Designing a nanobody against a Silvibacterium Hpt domain

The site on this Hpt domain-containing protein from Silvibacterium is a largely helical surface where hydrocarbon side chains lie among hydroxyls, backbone groups and positive charges. A binder must cover the greasy parts without depriving the polar ones of partners. All structures and binding effects here are computed predictions, not measurements.

Target sequence: MTDPTAQEKIAQALRGIWISSRATLEERISVLTQAGQALAAGTLDDSLRQQAESAAHKLAGVLGTFGMPRGSALASQLEQALGNEKSNDRHAEVQQWLVELREEMAAQDRRCA

Starting nanobody sequence: QVQLVESGGGLVQPGGSLRLSCAASGFTISDYIMGWYRQAPGKQRELVARFLSDDIAYYADSVKGRFTISGDNAKNTVYLQMNSLKPEDTAVYYCNAIRAGDWDTGEIEYYWGQGTQVTVSS

Folding the sequences together gives this model.
Amino acid sequence: MTDPTAQEKIAQALRGIWISSRATLEERISVLTQAGQALAAGTLDDSLRQQAESAAHKLAGVLGTFGMPRGSALASQLEQALGNEKSNDRHAEVQQWLVELREEMAAQDRRCA
Amino acid sequence: QVQLVESGGGLVQPGGSLRLSCAASGFTISDYIMGWYRQAPGKQRELVARFLSDDIAYYADSVKGRFTISGDNAKNTVYLQMNSLKPEDTAVYYCNAIRAGDWDTGEIEYYWGQGTQVTVSS
């Protein structure tokens, strides 16, 4: 017997892990969304900035383990832009990256459905 | 060379505690979904706990509240803290690492350790 059965069982496990992780990942994206809104409004304080940086950092790592290099890269870009107190003029880029990140999440949701 | 080495198993009385370690080499644990599985004699290997990050961990219903999975990135090591041990926890415990490479081709990286025996006896 070849290893296709082992590969199939592990693939099924990865889909299950994605589904069970999804609520936590969405909470992290929600923090990024709140930070992006505050950035655009000029109201992003140090506390929310730190929360967003941490959420983006953790998101980048987890998306990498799910074979989502574009999603991981977007999270890293958000980490850099939202964590830098001198990035107040980057709100348009942040909004675009959040749109693209949500598209990557939706694509993975369909793959794991 | 990718390697997972479990340690910390042994003989313990019911109600006791053990801490298992899984030292990884050849890769960084934060790039993988780390897990602990166990296999009792004559039974199928079953998931015990799974770790993605400090705030994303999953547990089998039979161990919830008693077992805790954690990671130490500096030591590249994953732990399973087992409290309130019961005879039915007796098994060989295996460390596992998985990550997706390419969903379309089914490319998946996965590795298993050799296992460490846990025996809970009165």

Numbering is sequential along each chain, and residues belong to the nanobody unless marked as the target's. Each mutant is made from and compared with the working design, the best so far, which is initially the starting nanobody.

What does S30P/D55N, in the binding loops CDR1 and CDR2, do?

Result: Predicted binding is much weaker, and the mutant has no reliable pose. Ser30 only grazes target Thr65 and Asp55 has no stable partner, so their contacts do not explain a loss this large.

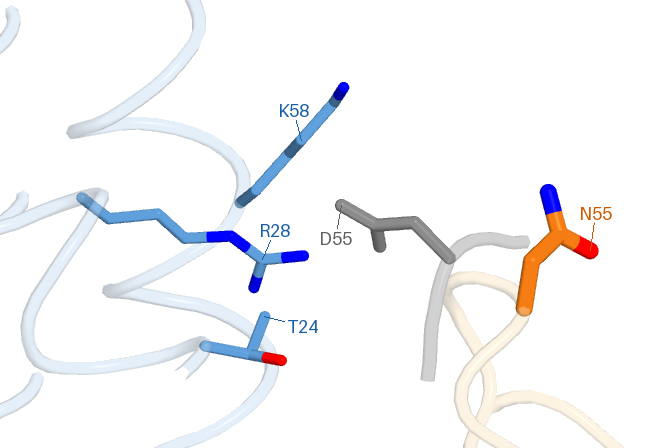
D55N near target Thr24, Arg28 and Lys58, with the old side chain gray, the new one orange and target residues blue. The close-ups each come from a single predicted structure, whose polar contacts are dashed; the text follows the consensus of the predictions, so the two can differ.

How does I33Y/W103Y/I108F, in CDR1 and CDR3, fare?

Result: It is predicted to be severely damaging. Ile33 packs against target Ile17 and Phe66, and Ile108 against target Ile10, Ala11 and Leu14. Trp103 reaches target Leu14, Arg111 and their neighbors, and hydrogen-bonds to the target Phe66 backbone. Rigid rings may fit poorly where the isoleucines sit, but no dependable pose emerges to show it.

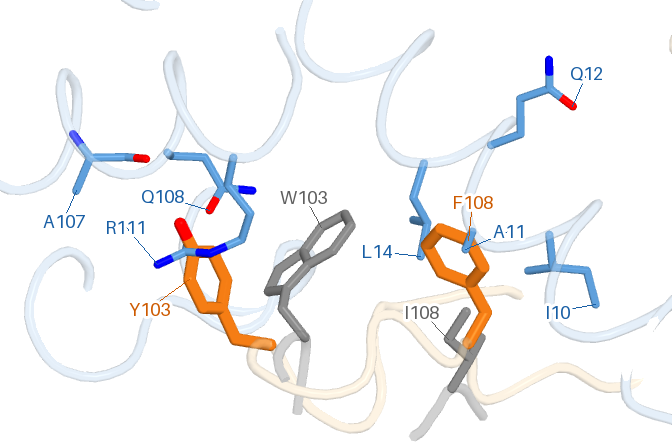
W103Y/I108F laid onto the earlier pose, near target Ile10, Leu14 and Arg111.

What follows from L52R/I98M/G101F, spanning CDR2 and CDR3?

Result: A far weaker binder is expected, with no settled placement. Ile98 rests on target Ile10 and Leu14, Gly101 brushes target Gly67, and Leu52 lies lightly against target Ile17, Ser21, Val62 and Phe66. A charge in those mostly nonpolar surroundings could be costly, as could a ring replacing glycine.

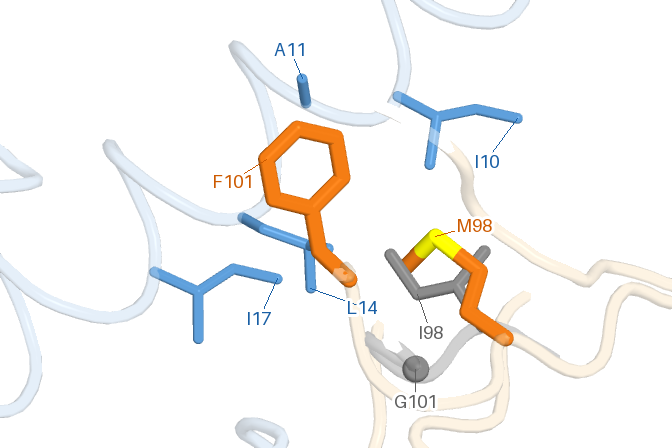
I98M/G101F beside target Ile10, Leu14 and Ile17.

What is the effect of Y32F/I33T, adjacent substitutions in CDR1?

Result: The pair is predicted to impair binding. Phe32 skims target Thr65 just as tyrosine does. Thr33 also meets that residue but lacks the isoleucine's packing on target Ile17 and Phe66, while Tyr58 stops packing on target Ser21. Trp103 gains contact with target Phe66, which may not make up for a smaller, more polar residue at 33.

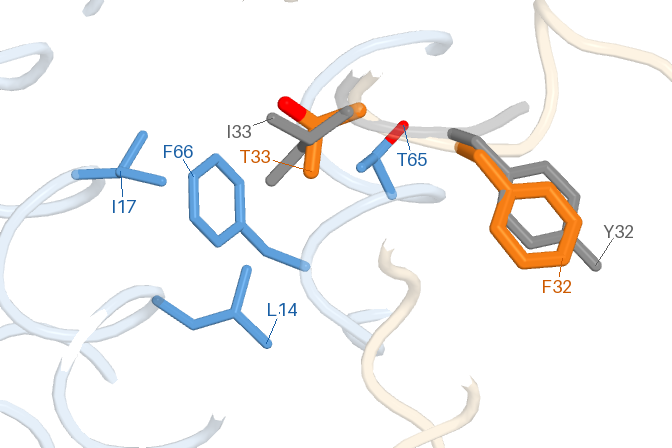
Y32F/I33T with target Ile17, Thr65 and Phe66.

How does Y32A/Y58W, in CDR1 and CDR2, compare?

Result: Predicted binding drops sharply, and the complex cannot be modelled with confidence. Tyr58 packs on and hydrogen-bonds to target Ser20 and Ser21; tryptophan lacks its hydroxyl and needs more room. Tyr32 hardly meets the target, though its ring might support its own loop.

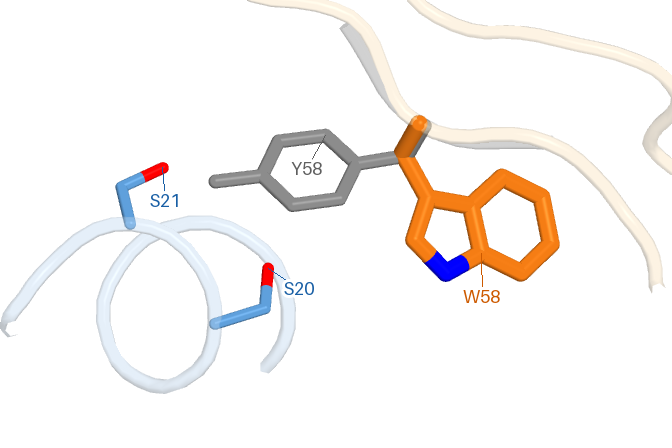
Y58W laid onto the earlier pose beside target Ser20 and Ser21.

What happens with D55Q/I108E/Y110W, in CDR2 and CDR3?

Result: This mutant is expected to bind much more weakly, and its pose is uncertain. Glu108 brings a carboxylate to a position facing target Ile10, Ala11 and Leu14, which cannot offset the charge. That is a plausible cause, but the mutant also enlarges Tyr110, which leans on target Ile10, and changes the unpartnered Asp55.

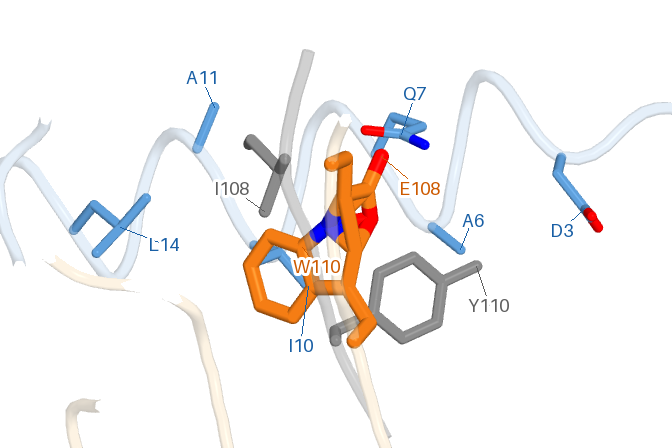
I108E/Y110W laid onto the earlier pose, near target Ile10, Ala11 and Leu14.

What about I56F in CDR2 together with R99T in CDR3?

Result: Predicted binding is weaker, with no trustworthy pose. Ile56 packs against target Thr24 and Arg28, and Arg99 against target Thr65. The ring may be too broad or the threonine too short, and this mutant cannot separate the two.

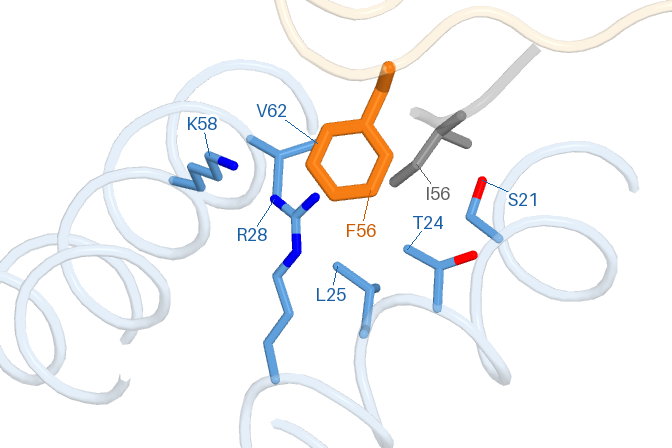
I56F among target Ser21, Thr24, Arg28 and Val62.

How does Y32K/R99N, in CDR1 and CDR3, perform?

Result: It is predicted to impair binding greatly, leaving the placement unresolved. Both original residues lie by target Thr65, Tyr32 loosely and Arg99 packed against it. Asparagine may lack the reach of arginine, and a lysine at 32 evidently does not compensate in the model.

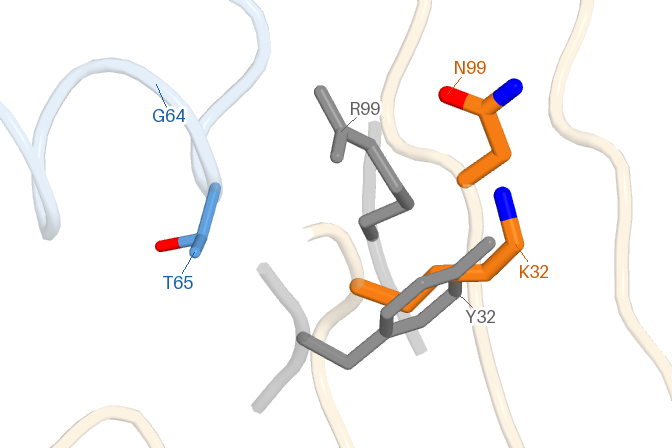
R99N/Y32K near target Gly64 and Thr65.

What comes of L52F/R99Q/Y110H, across CDR2 and CDR3?

Result: The combination is predicted to be very damaging and gives no credible pose. Phenylalanine adds bulk near target Ile17, Val62 and Phe66, glutamine shortens the side chain lying on target Thr65, and histidine offers target Ile10 a smaller, more polar ring. Any of these could contribute.

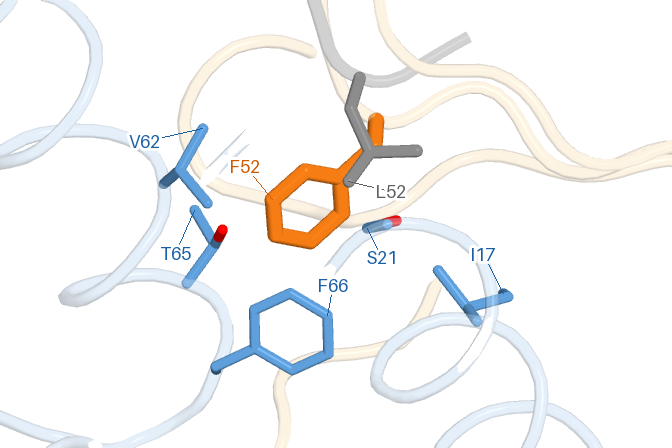
L52F facing target Ile17, Val62 and Phe66.

What does exchanging isoleucines in CDR1 and CDR3, I33L/I98L/I108T, do?

Result: A weaker binder is expected, and its orientation is unclear. The isoleucines together cover target Ile10, Ala11, Leu14, Ile17 and Phe66. Leucine keeps their greasiness but moves the branch point, whereas threonine is smaller and polar, so either shape or polarity could be responsible.

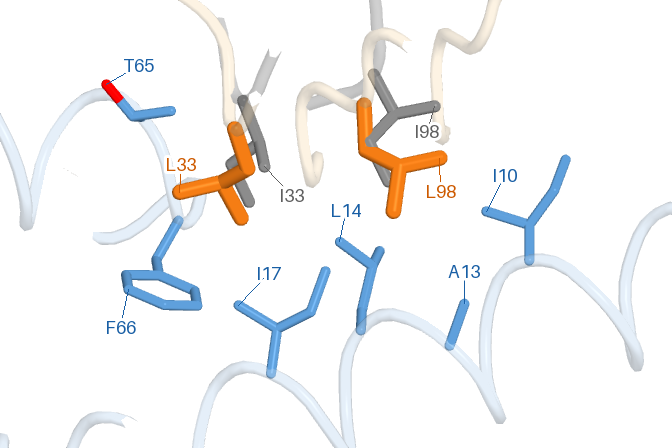
I33L/I98L with target Ile10, Leu14, Ile17 and Phe66.

How does Y58M/I98L, in CDR2 and CDR3, fare?

Result: It is predicted to improve binding and becomes the working design. Met58 gives up the tyrosine's hydrogen bonds but still packs on target Ser20 and Ser21, and now reaches target Ile17. Leu98 retains target Leu14 while losing target Ile10, and Trp103 leaves target Arg15. Flexible nonpolar packing at 58 may be worth more than those hydrogen bonds, although neither substitution is isolated. Leu98 is at least acceptable here, which shifts suspicion in the previous mutant toward I33L and I108T.

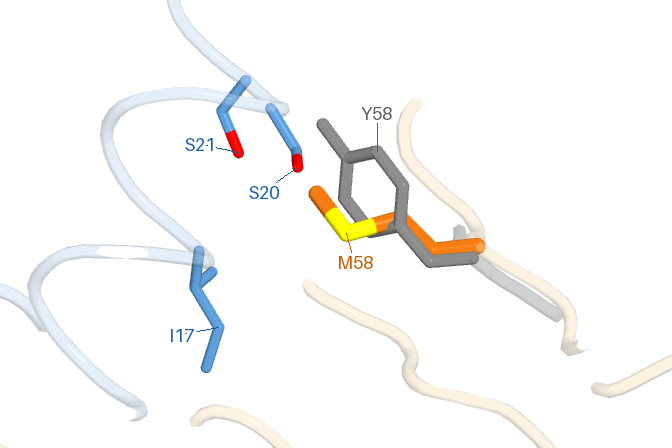
Y58M against target Ile17, Ser20 and Ser21.

What is the effect of W103S alone, in CDR3?

Result: Predicted binding is far weaker, and no reliable pose remains. In the working design, Trp103 packs on target Gly67 and Arg111 and forms a backbone-to-backbone hydrogen bond with that glycine. Serine could make the same bond, so the loop as it stands probably relies on the large ring to hold it in place.

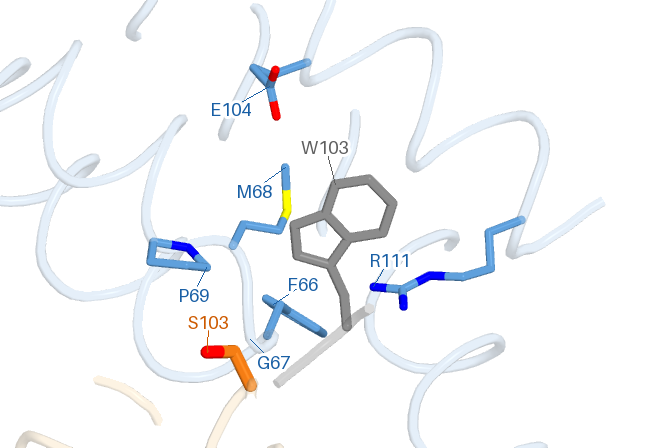
W103S laid onto the earlier pose, near target Phe66, Gly67 and Arg111.

What happens when CDR3 carries R99L/A100Y/I108L?

Result: Binding is predicted to suffer heavily, with no convincing complex. Arg99 now hydrogen-bonds to the backbone of target Gly64, which a leucine side chain cannot do. Ala100 pairs its backbone with target Thr65 and packs on target Phe66, so tyrosine may be too large for that close approach. Leu108 also reshapes the surface offered to target Ile10, Ala11 and Leu14.

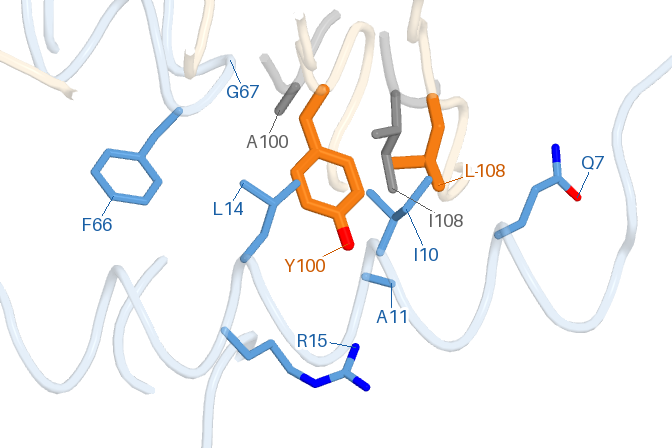
I108L/A100Y near target Ile10, Leu14 and Phe66.

What does I56W, in CDR2, do by itself?

Result: It is predicted to impair binding. Ile56 packs on target Thr24, whereas tryptophan hydrogen-bonds to that residue and also spreads over target Ser21, Leu25, Arg28 and Val62. Trp103 regains target Arg15, but Leu52 and Met58 both lose target Ile17. The large ring seems to win its contacts by displacing its neighbors, a reading consistent with the earlier Phe56 mutant.

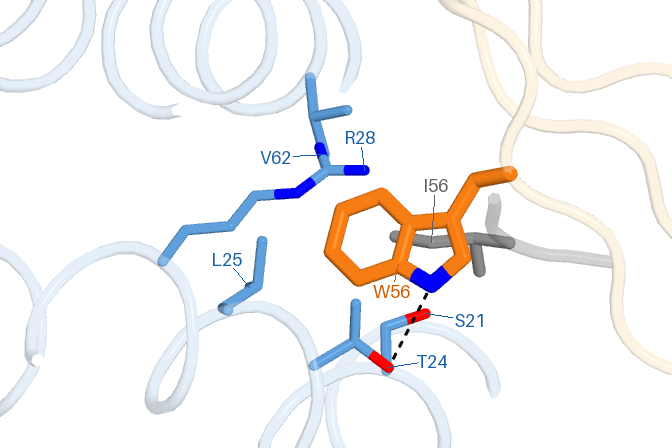
I56W with target Ser21, Thr24, Leu25, Arg28 and Val62.

How does D55G/I56L, also in CDR2, compare?

Result: The pair is predicted to be tolerated, with little change, and is not carried forward. Glycine removes the salt bridge that Asp55 now makes with target Arg28, but Asp54 takes it over and also touches target Lys58. Leu56 keeps target Thr24 and adds target Ser21, and Trp103 meets target Arg15. These gains may balance the loss of target Ile17 by Leu52 and Met58, and of target Phe66 by Leu52.

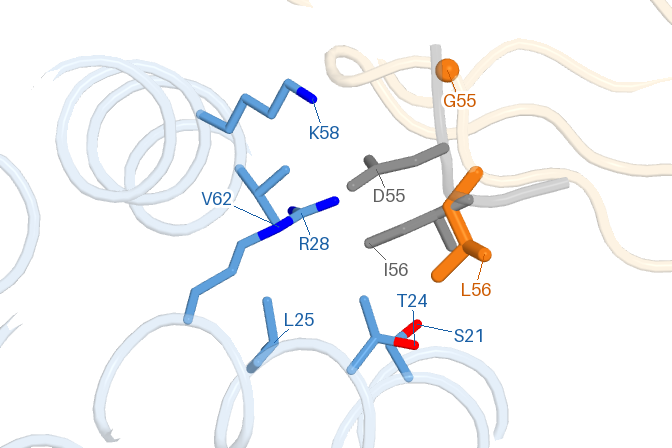
I56L/D55G near target Ser21, Thr24, Arg28 and Lys58.

What follows from A100G/W103S/D104G, all in CDR3?

Result: Predicted binding is stronger, and this mutant becomes the working design. Gly100 and Ser103 keep the backbone hydrogen bonds to target Thr65 and Gly67, although the packing supplied by alanine and tryptophan is gone. Gly104 grazes target Gly67 and Arg111, where Asp104 has no steady partner. Elsewhere, Ile33 gains target Thr65, Asp55 target Lys58, and Asp102 target Pro69.

Since W103S alone is predicted to be so damaging, one or both glycines must change its context. They may let the loop settle against the target without the ring's support.

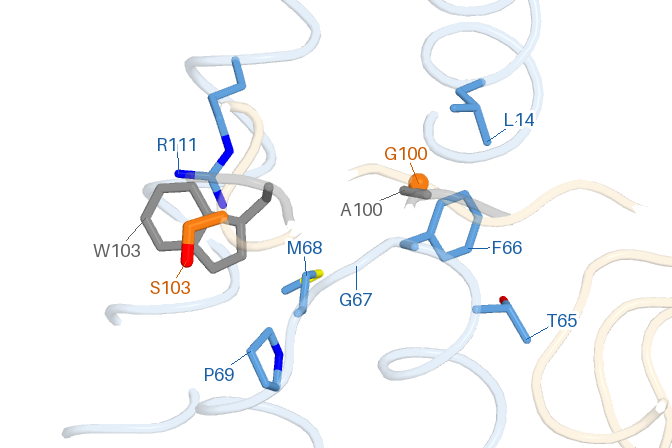
W103S/A100G along target Thr65, Phe66, Gly67 and Pro69.

What is the effect of S53D, in CDR2?

Result: It is predicted to be advantageous and joins the working design. Ser53 packs on target Gly61 and Val62; aspartate keeps the valine contact and forms a salt bridge with target Arg28. Arg99 gains packing on target Gly64, while Asp55 stops packing on target Lys58. The gain belongs to this single substitution, most likely through its new charge pair.

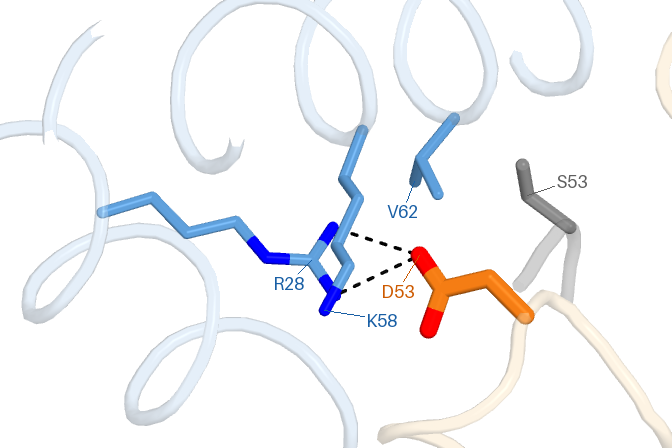
S53D near target Arg28, Lys58 and Val62, with the old binder laid onto the new pose.

What does S30P, in CDR1, do on its own?

Result: Predicted binding is essentially unchanged, so Ser30 stays. Proline skims target Gly61 and Thr65 as serine does, and Arg99 loses its packing on target Gly64. This hints that D55N drives the loss in S30P/D55N, but the background differs and the D55G mutant is tolerated, so the cause remains open.

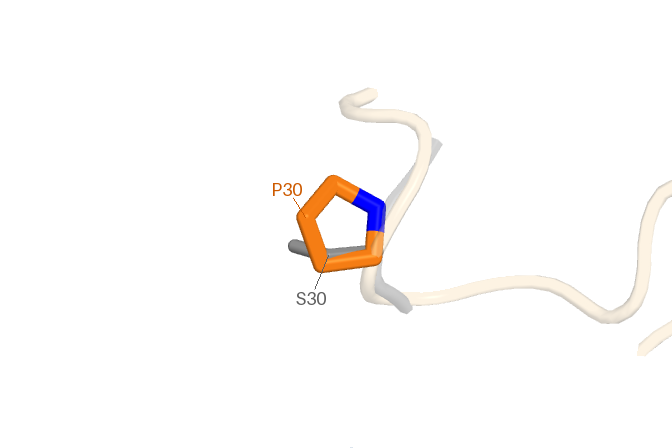
S30P, with no target residue close enough to be drawn.

How does Y32Q/L52V/R99H, with a substitution in each CDR, fare?

Result: It is expected to be a weaker binder and is not kept. Leu52 packs on target Ile17, Val62 and Phe66, but the shorter valine reaches only Val62. His99 preserves the hydrogen bond to target Gly64 and contact with target Thr65, without packing on the glycine. Gln32 stays as marginal as tyrosine, while Ile33 loses target Thr65 and Asp53 loses target Val62. Looser packing is the likely cause, though no single substitution can be blamed.

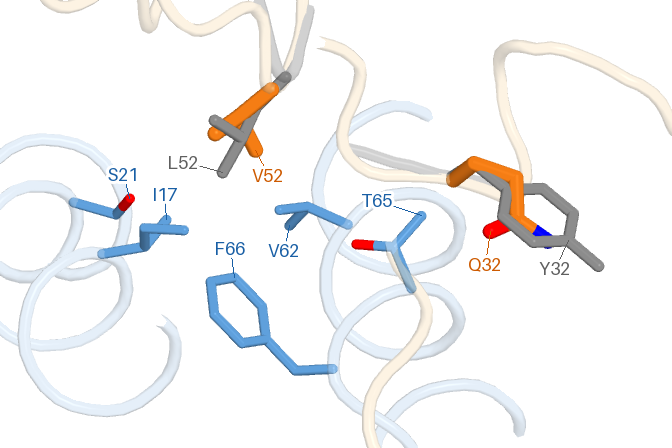
L52V/Y32Q with target Ile17, Val62, Thr65 and Phe66.

The best design overall carries S53D/Y58M/I98L/A100G/W103S/D104G. It is predicted to bind far more strongly than the starting nanobody, with a confidently modelled interface.

Final sequence: QVQLVESGGGLVQPGGSLRLSCAASGFTISDYIMGWYRQAPGKQRELVARFLDDDIAMYADSVKGRFTISGDNAKNTVYLQMNSLKPEDTAVYYCNALRGGDSGTGEIEYYWGQGTQVTVSS

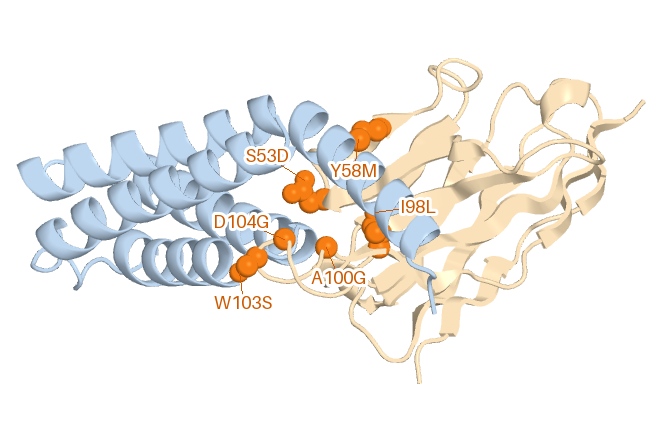
The whole final complex, with the target pale blue, the binder pale orange and side chains that differ from the start as orange spheres.

For this target, the predictions favor medium-sized nonpolar side chains over the hydrophobic surface. Ile33 and Leu52 cover target Ile17 and Phe66, Met58 adds to the packing on target Ile17, and the aliphatic part of Arg50 joins them. Leu98 and Ile108 cover target Ile10 and Leu14, with Tyr110 also on Ile10, and Ile56 suits target Ser21 and Thr24.

They also favor acidic residues in CDR2, where Asp53 pairs with target Arg28 and Asp55 with target Arg28 and Lys58. Along target Gly64 to Gly67 they favor hydrogen bonds to the backbone, from a long, polar Arg99 and from the main chain of small residues at 100 and 103.

The clearest things to avoid are tryptophan at 56 and serine at 103 without the accompanying glycine substitutions. Charges or larger rings at the aliphatic positions, shorter side chains at 33 and 52, and replacements of Arg99 or Ile108 also accompany weaker predicted binding, though that evidence comes from mutants with several substitutions.